# Reading the interface of a minibinder with a DUF1330 domain-containing protein

The starting design was an 89-residue minibinder that laid its first strand alongside a strand of the target, a DUF1330 domain-containing protein, and rested its second helix on the adjoining sheet.

Target sequence: MPILVLKGKINKPYDLWADEFDANDEMRSLKYGIKSRYRGHKVNDPTEVRVVMYAPSLEEFEYHLHTNSDLRALKNAASDDLIYCIAHAA

Starting design: HKKDRLIIVNIVLKGGIFLEFVFVFEVDENGNVTGKNVNPETMKKIKKIGKDYKEKGKSLFDLLIDITEELMDYVEKEADKIIKEIKKQ

Predicted starting complex, target first:
Amino acid sequence: MPILVLKGKINKPYDLWADEFDANDEMRSLKYGIKSRYRGHKVNDPTEVRVVMYAPSLEEFEYHLHTNSDLRALKNAASDDLIYCIAHAA
Amino acid sequence: HKKDRLIIVNIVLKGGIFLEFVFVFEVDENGNVTGKNVNPETMKKIKKIGKDYKEKGKSLFDLLIDITEELMDYVEKEADKIIKEIKKQ
């Protein structure tokens, strides 16, 4: 199972972002098979967030990220700027 | 157990530009990491992470996360250079 790691800047208070992110956990799991592992922020910068999740595949995740607005919390994490990684052991 | 193969894909979306970086590493049962497509400085850090994995009994998951975090730092710096050069033109 691939690991998805995202890093990005948010444009709202962290607590509001985190509530929205958590509120979408069930939808991401049921619709996309994405399971949350961790969400947090840089110690001295609550606008720089990091998320670790389990994803079924890179191709499915990229497809859903680009085609479905339901992944709103992930898209809102970094305005137009986003760095993410999918990693797995063979 | 022979070797584990780590496949790591980094995506950067910045300033309307899309960049993709692909890394493949092999990790043996002794924590020795081999791989390509990173500079020697970054490879040195990754090899240290592999030795810590063996020495401290970390899980393969923890190893994958630690290597990924190091690569994201490298990738962010390399992506910033590439984007800056593109925007100079």

Binder R5, I7, V9, I11 and L13 formed backbone hydrogen bonds with target A90, H88, I86, Y84 and L82, respectively. The helix covered target I3 and V5 and made salt bridges to target K7 and R50. All structures and outcomes here were computed, not measured. Each design was built on, and compared with, the best so far, called the incumbent.

## The helix face and the paired strand

With T to V at position 68, predicted affinity was retained. Both side chains reached from the helix to target V5 and C85. Valine has threonine's shape with a methyl replacing the hydroxyl, so the hydroxyl probably added little. The incumbent kept T68.

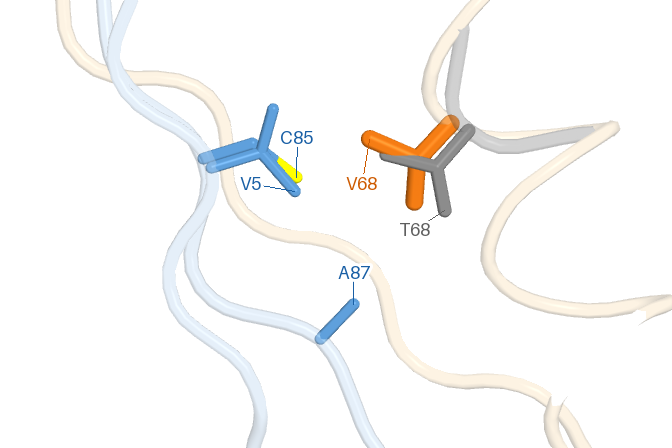
T to V at position 68, with the old side chain gray, the new one orange, and target V5, C85 and A87 blue. Dashes in these pictures mark polar contacts in a single prediction; the text follows the consensus of the predictions, so the two can differ.

After V to Y at position 12, the binder was predicted to bind less readily. Valine had rested on target I83 from the paired strand, whereas the tyrosine design could not be placed reliably. The ring may have been too bulky, and V12 stayed.

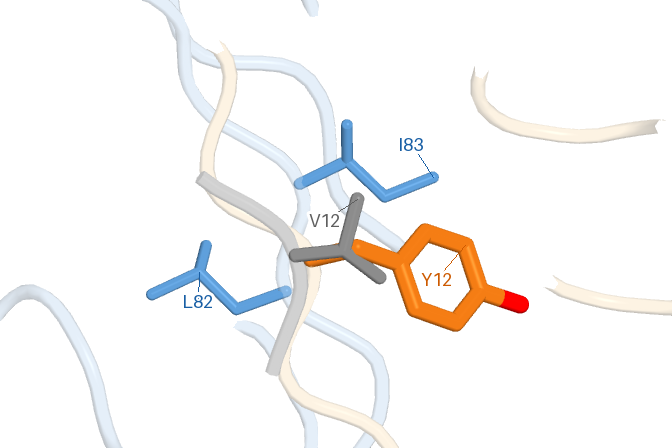
V to Y at position 12, beside target L82 and I83.

The design with V to T at position 9 was modelled as tighter and became the incumbent. This strand residue kept its backbone bond to target I86 but lost contact with target L58. Elsewhere, binder F61 reached target M1, binder I65 reached target R37 and V52, and binder E20 no longer lay near the like-charged target E62. A small shift in seating may explain the gain better than any contact of threonine itself.

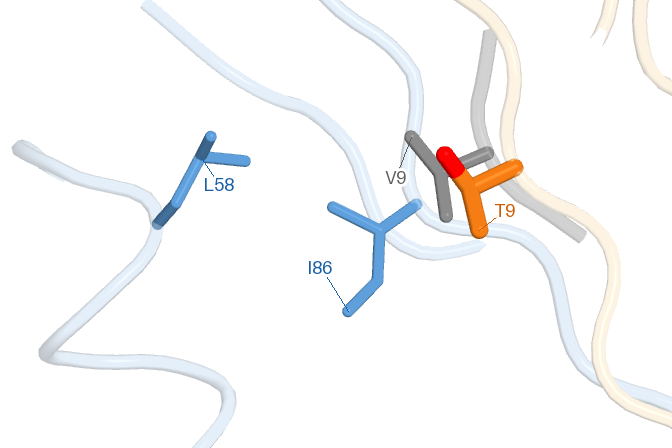
V to T at position 9, beside target L58 and I86.

As for L to F at position 13, the binder was expected to bind much like the incumbent, which stood. The backbone bond to target L82 persisted, while the side chain exchanged target K75 for Y84. One contact apparently compensated for the other.

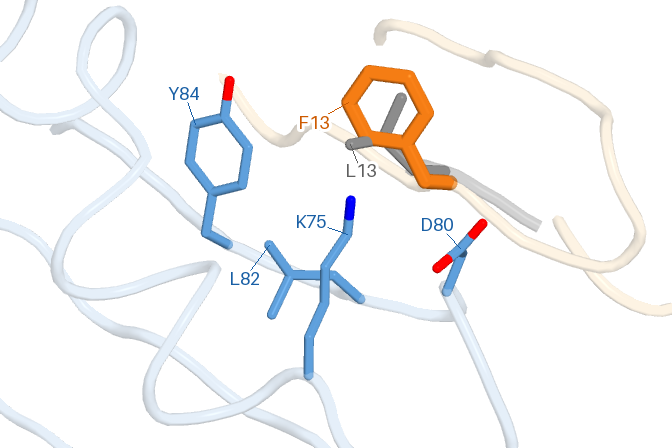
L to F at position 13, among target K75, D80, L82 and Y84.

Modelling suggested that L to N at position 6, together with I to Y at position 7, cost much affinity. The original residues had lain against target A89 and H88, respectively, and no dependable pose remained. Asparagine is polar and suits strands poorly, and tyrosine is bulky, but neither could be blamed separately.

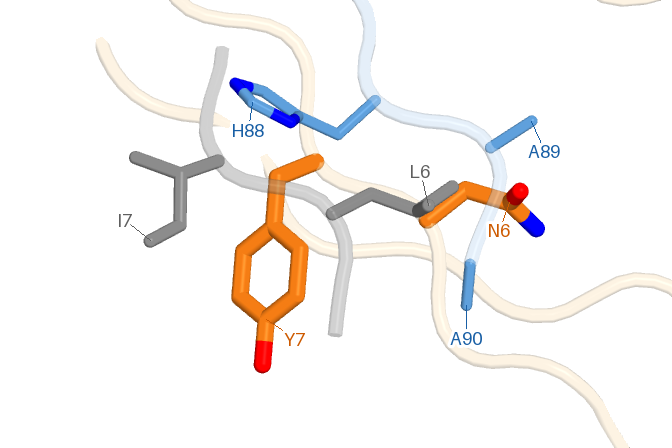
L to N at position 6 and I to Y at position 7, near target H88, A89 and A90.

## Side chains along the target's sheet

With I to T at position 65, predicted affinity diminished. Isoleucine had extended from the helix to target I3, R37 and V52, whereas threonine only grazed I3 and V52. The smaller, more polar side chain probably left this largely nonpolar patch poorly covered.

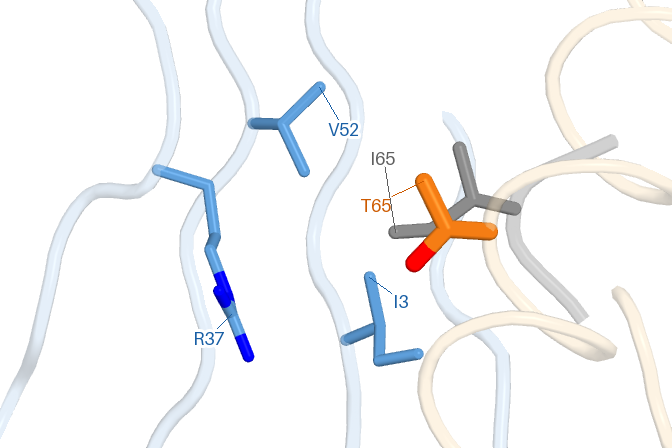
I to T at position 65, facing target I3, R37 and V52.

After I to V at position 7, the binder was predicted to bind as before, and I7 stayed. Valine preserved both the backbone bond and the side-chain contact with target H88. Both residues are beta-branched and favor strands, which seemed to matter more than isoleucine's extra carbon.

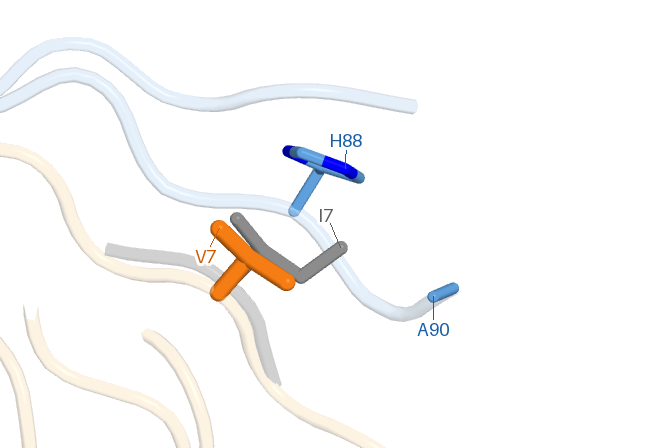
I to V at position 7, beside target H88 and A90.

The design with N to F at position 10 was modelled as on par with the incumbent and was not adopted. Either strand residue touched target C85, but with phenylalanine present, binder M72 lost its own contact there. The ring may simply have redistributed the packing.

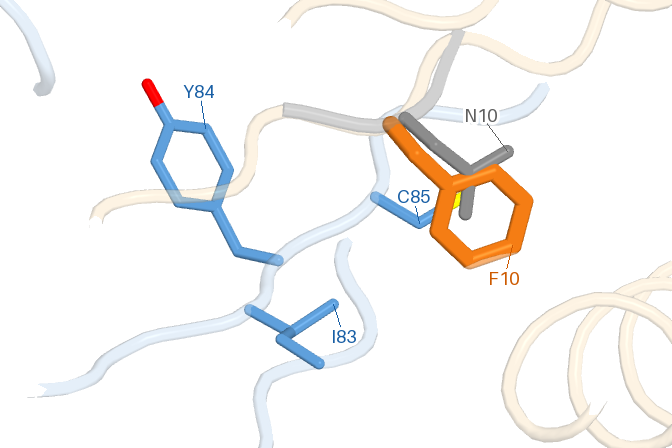
N to F at position 10, near target I83, Y84 and C85.

For F to A at position 61 with D to E at position 62, expected binding matched the incumbent's, and neither was kept. Phenylalanine had covered target M1 and I3, while alanine met target Y54. Aspartate's salt bridge to target R37 gave way to a glancing contact. Neither the ring nor the bridge appeared essential.

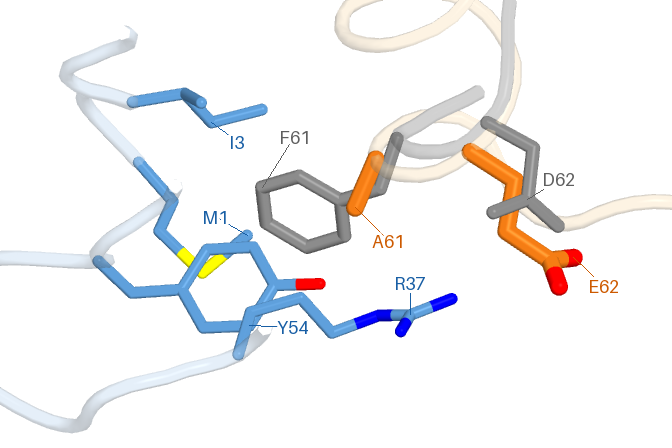
F to A at position 61 and D to E at position 62, near target M1, I3, R37 and Y54.

Modelling suggested that, upon T to Y at position 68, the binder lost a great deal of affinity. Threonine had fitted against target V5 and C85, but tyrosine left the complex without a convincing arrangement. Since valine had been tolerated here, size was the likely problem.

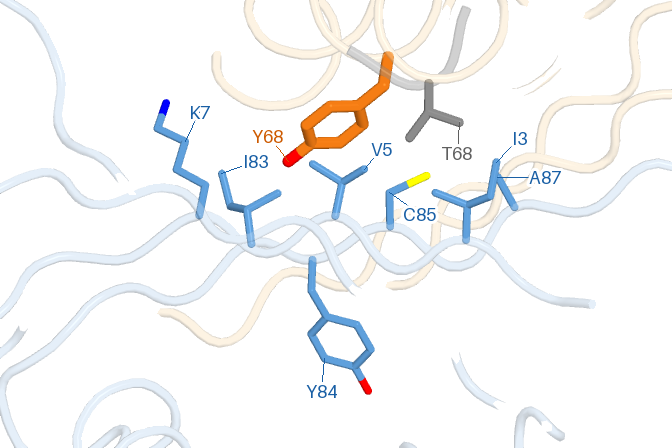
T to Y at position 68, with target residues including V5, C85 and A87.

With L to W at position 64, predicted affinity fell sharply. Leucine, one helical turn from binder T68, had nestled among target I3, A87 and H88. The tryptophan design had no reliable pose, suggesting that this stretch of helix lay too close to the sheet to admit a large ring.

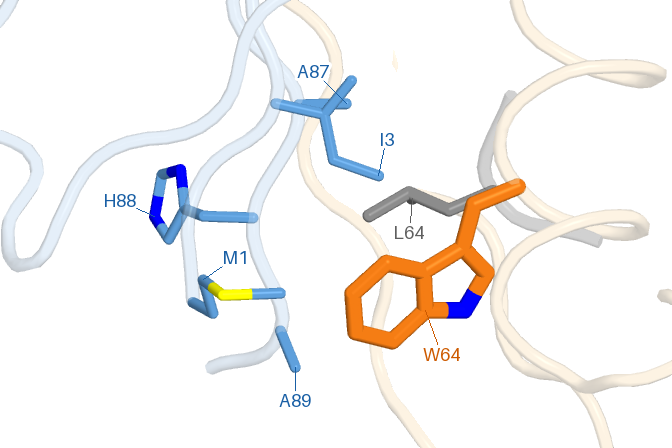
L to W at position 64, with target residues including I3, A87 and H88.

## Salt bridges and the end of the strand

After D to V at position 62, the binder was predicted to bind as readily as before, and D62 stayed. The salt bridge to target R37 vanished, and valine found no lasting partner. Exposed ion pairs often contribute little because water competes for both charges, which may have applied here.

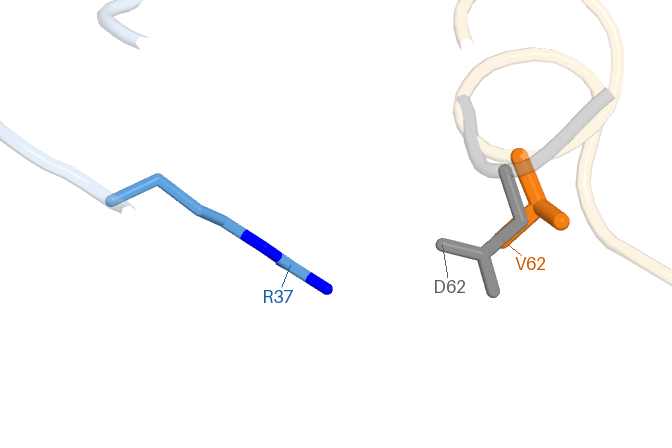
D to V at position 62, near target R37.

The design with E to I at position 69 and E to L at position 76 was modelled as far looser. These helix glutamates had formed salt bridges with target R50 and K7, respectively. Isoleucine scarcely reached R50, while leucine touched target K7 and I83 without offering a charge. Binder V75 gained contact with target I83, and binder M72 lost target C85. Removing the charge pairs probably hurt, though each mutation's share was unknown.

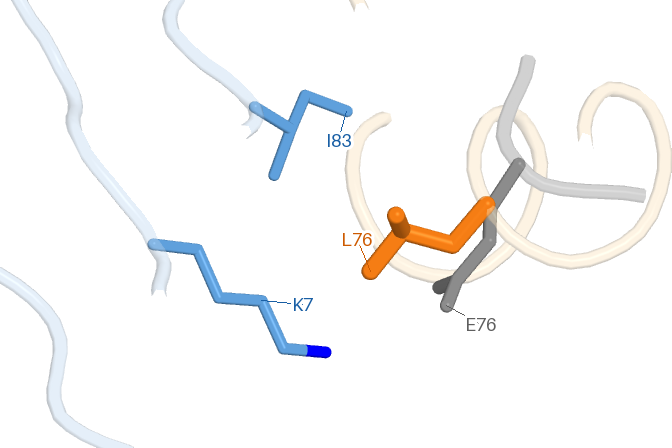
E to L at position 76, beside target K7 and I83.

As for L to P at position 13 with E to F at position 76, the binder was expected to bind much more loosely. The incumbent had a backbone bond from position 13 to target L82 and a salt bridge from position 76 to target K7, whereas this design had no trustworthy placement. Proline lacks a backbone amide hydrogen and phenylalanine lacks charge, so either could have contributed.

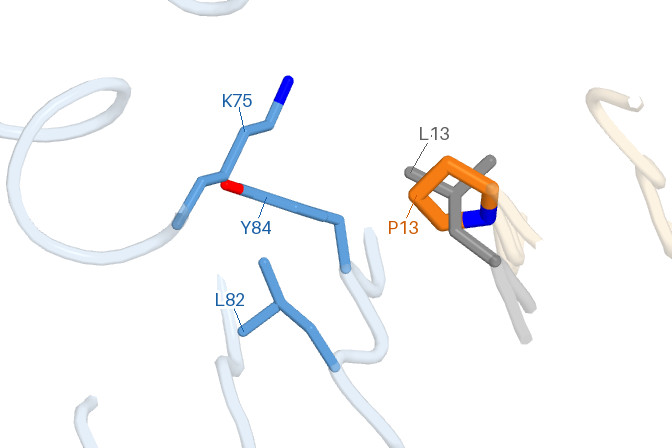
L to P at position 13, near target K75, L82 and Y84.

Modelling suggested that L to K at position 13, combined with L to F at position 64, greatly reduced affinity. Binder L13 had touched target K75, and binder L64 had met target I3, A87 and H88, but the new contacts were uncertain. Lysine might have been repelled by K75, or phenylalanine might have crowded the sheet, as suspected for tryptophan.

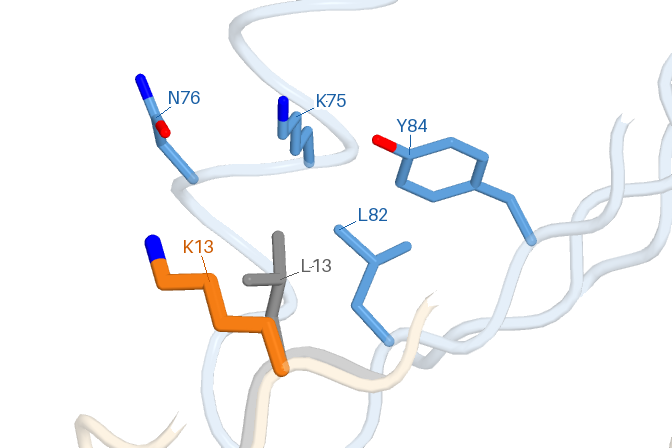
L to K at position 13, laid onto the earlier design's pose, near target K75, N76, L82 and Y84.

## The strands and their neighbors

With I to Q at position 7, predicted affinity diminished. Glutamine kept both the backbone bond and the packing with target H88, so the contacts did not explain the loss. Given valine's tolerance here, a preference for nonpolar, beta-branched residues was plausible.

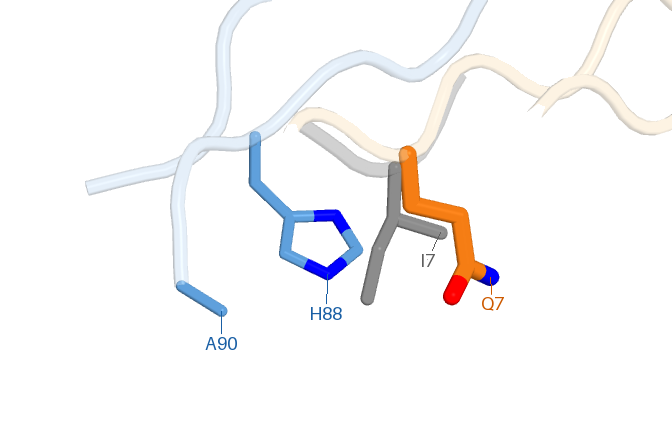
I to Q at position 7, beside target H88 and A90.

After L to M at position 13 and E to D at position 76, the binder was predicted to bind as before, and the incumbent stood. Methionine kept the contact with target K75 and the backbone bond to target L82. Aspartate still paired with target K7 and touched target I83. Conserving each position's chemistry apparently sufficed.

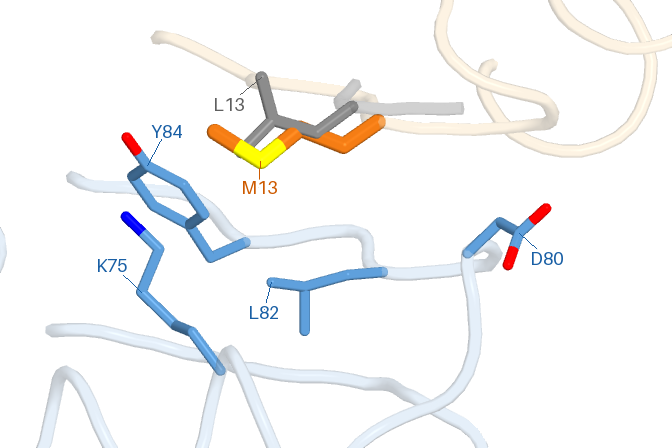
L to M at position 13, among target K75, D80, L82 and Y84.

The design with I to F at position 8 was modelled as far tighter and became the incumbent. Like isoleucine, phenylalanine lay against target C85 and A87, and binder M72 now also reached target Y84. Those two small side chains, cysteine and alanine, may have left space that the ring filled better, although the similar contacts did not establish why the gain was so large.

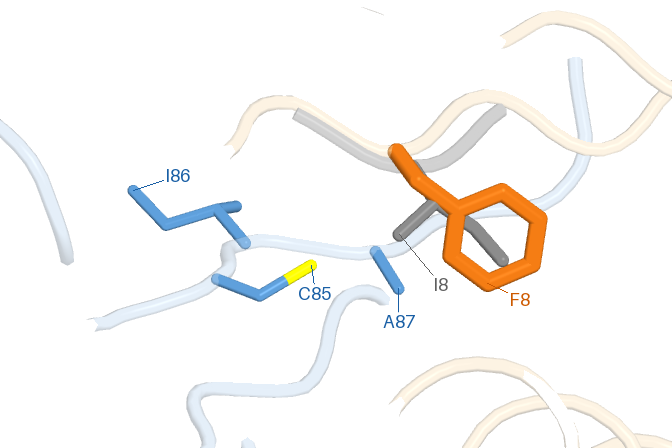
I to F at position 8, beside target C85, I86 and A87.

For F to R at position 18 with F to A at position 61, binding was expected to be tighter, and both were carried forward. On the second strand, binder F18 had lacked a steady partner, whereas arginine formed a salt bridge with target E62. Binder F61 had covered target I3, R37 and Y54, which alanine only brushed. Binder T9 and I11 also gained contact with target L58, and binder L13 with target Y84. The new charge pair was a plausible contributor, but neither mutation was tested alone.

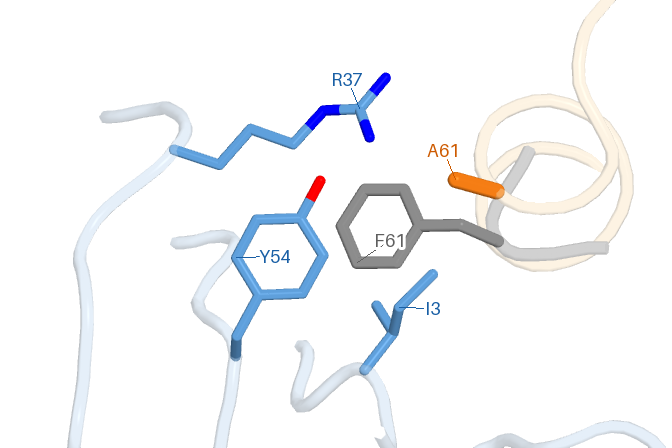
F to A at position 61, facing target I3, R37 and Y54.

## The whole interface

The best design carried I to F at position 8, V to T at position 9, F to R at position 18 and F to A at position 61. Its interface was modelled with confidence, and its predicted binding was far better than the starting design's.

Final design: HKKDRLIFTNIVLKGGIRLEFVFVFEVDENGNVTGKNVNPETMKKIKKIGKDYKEKGKSLADLLIDITEELMDYVEKEADKIIKEIKKQ

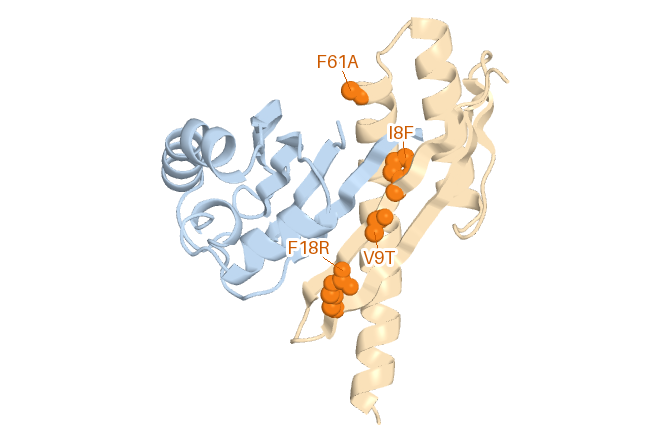
The final complex, with the target pale blue, the binder pale orange and side chains differing from the start as orange spheres.

The predictions favored a binder strand, from position 5 to 13, paired with the target backbone from A90 to L82. Along it they preferred isoleucine or valine at position 7, phenylalanine at 8, threonine at 9 and valine over tyrosine at 12. Position 13 accepted leucine, phenylalanine or methionine.

On the binder's helix, they favored leucine at 64, nonpolar isoleucine at 65 and a small, branched residue at 68. The better designs kept acids at 69 and 76, opposite target R50 and K7, while the acid at binder position 62 was dispensable. Arginine at 18, facing target E62, was favored together with alanine at 61.

The predictions argued against large rings at binder positions 12, 64 and 68, glutamine at 7, threonine at 65, and removing both acids at 69 and 76. Asparagine at 6, tyrosine at 7, proline or lysine at 13 and phenylalanine at 76 also warranted caution, although each was seen only alongside another mutation.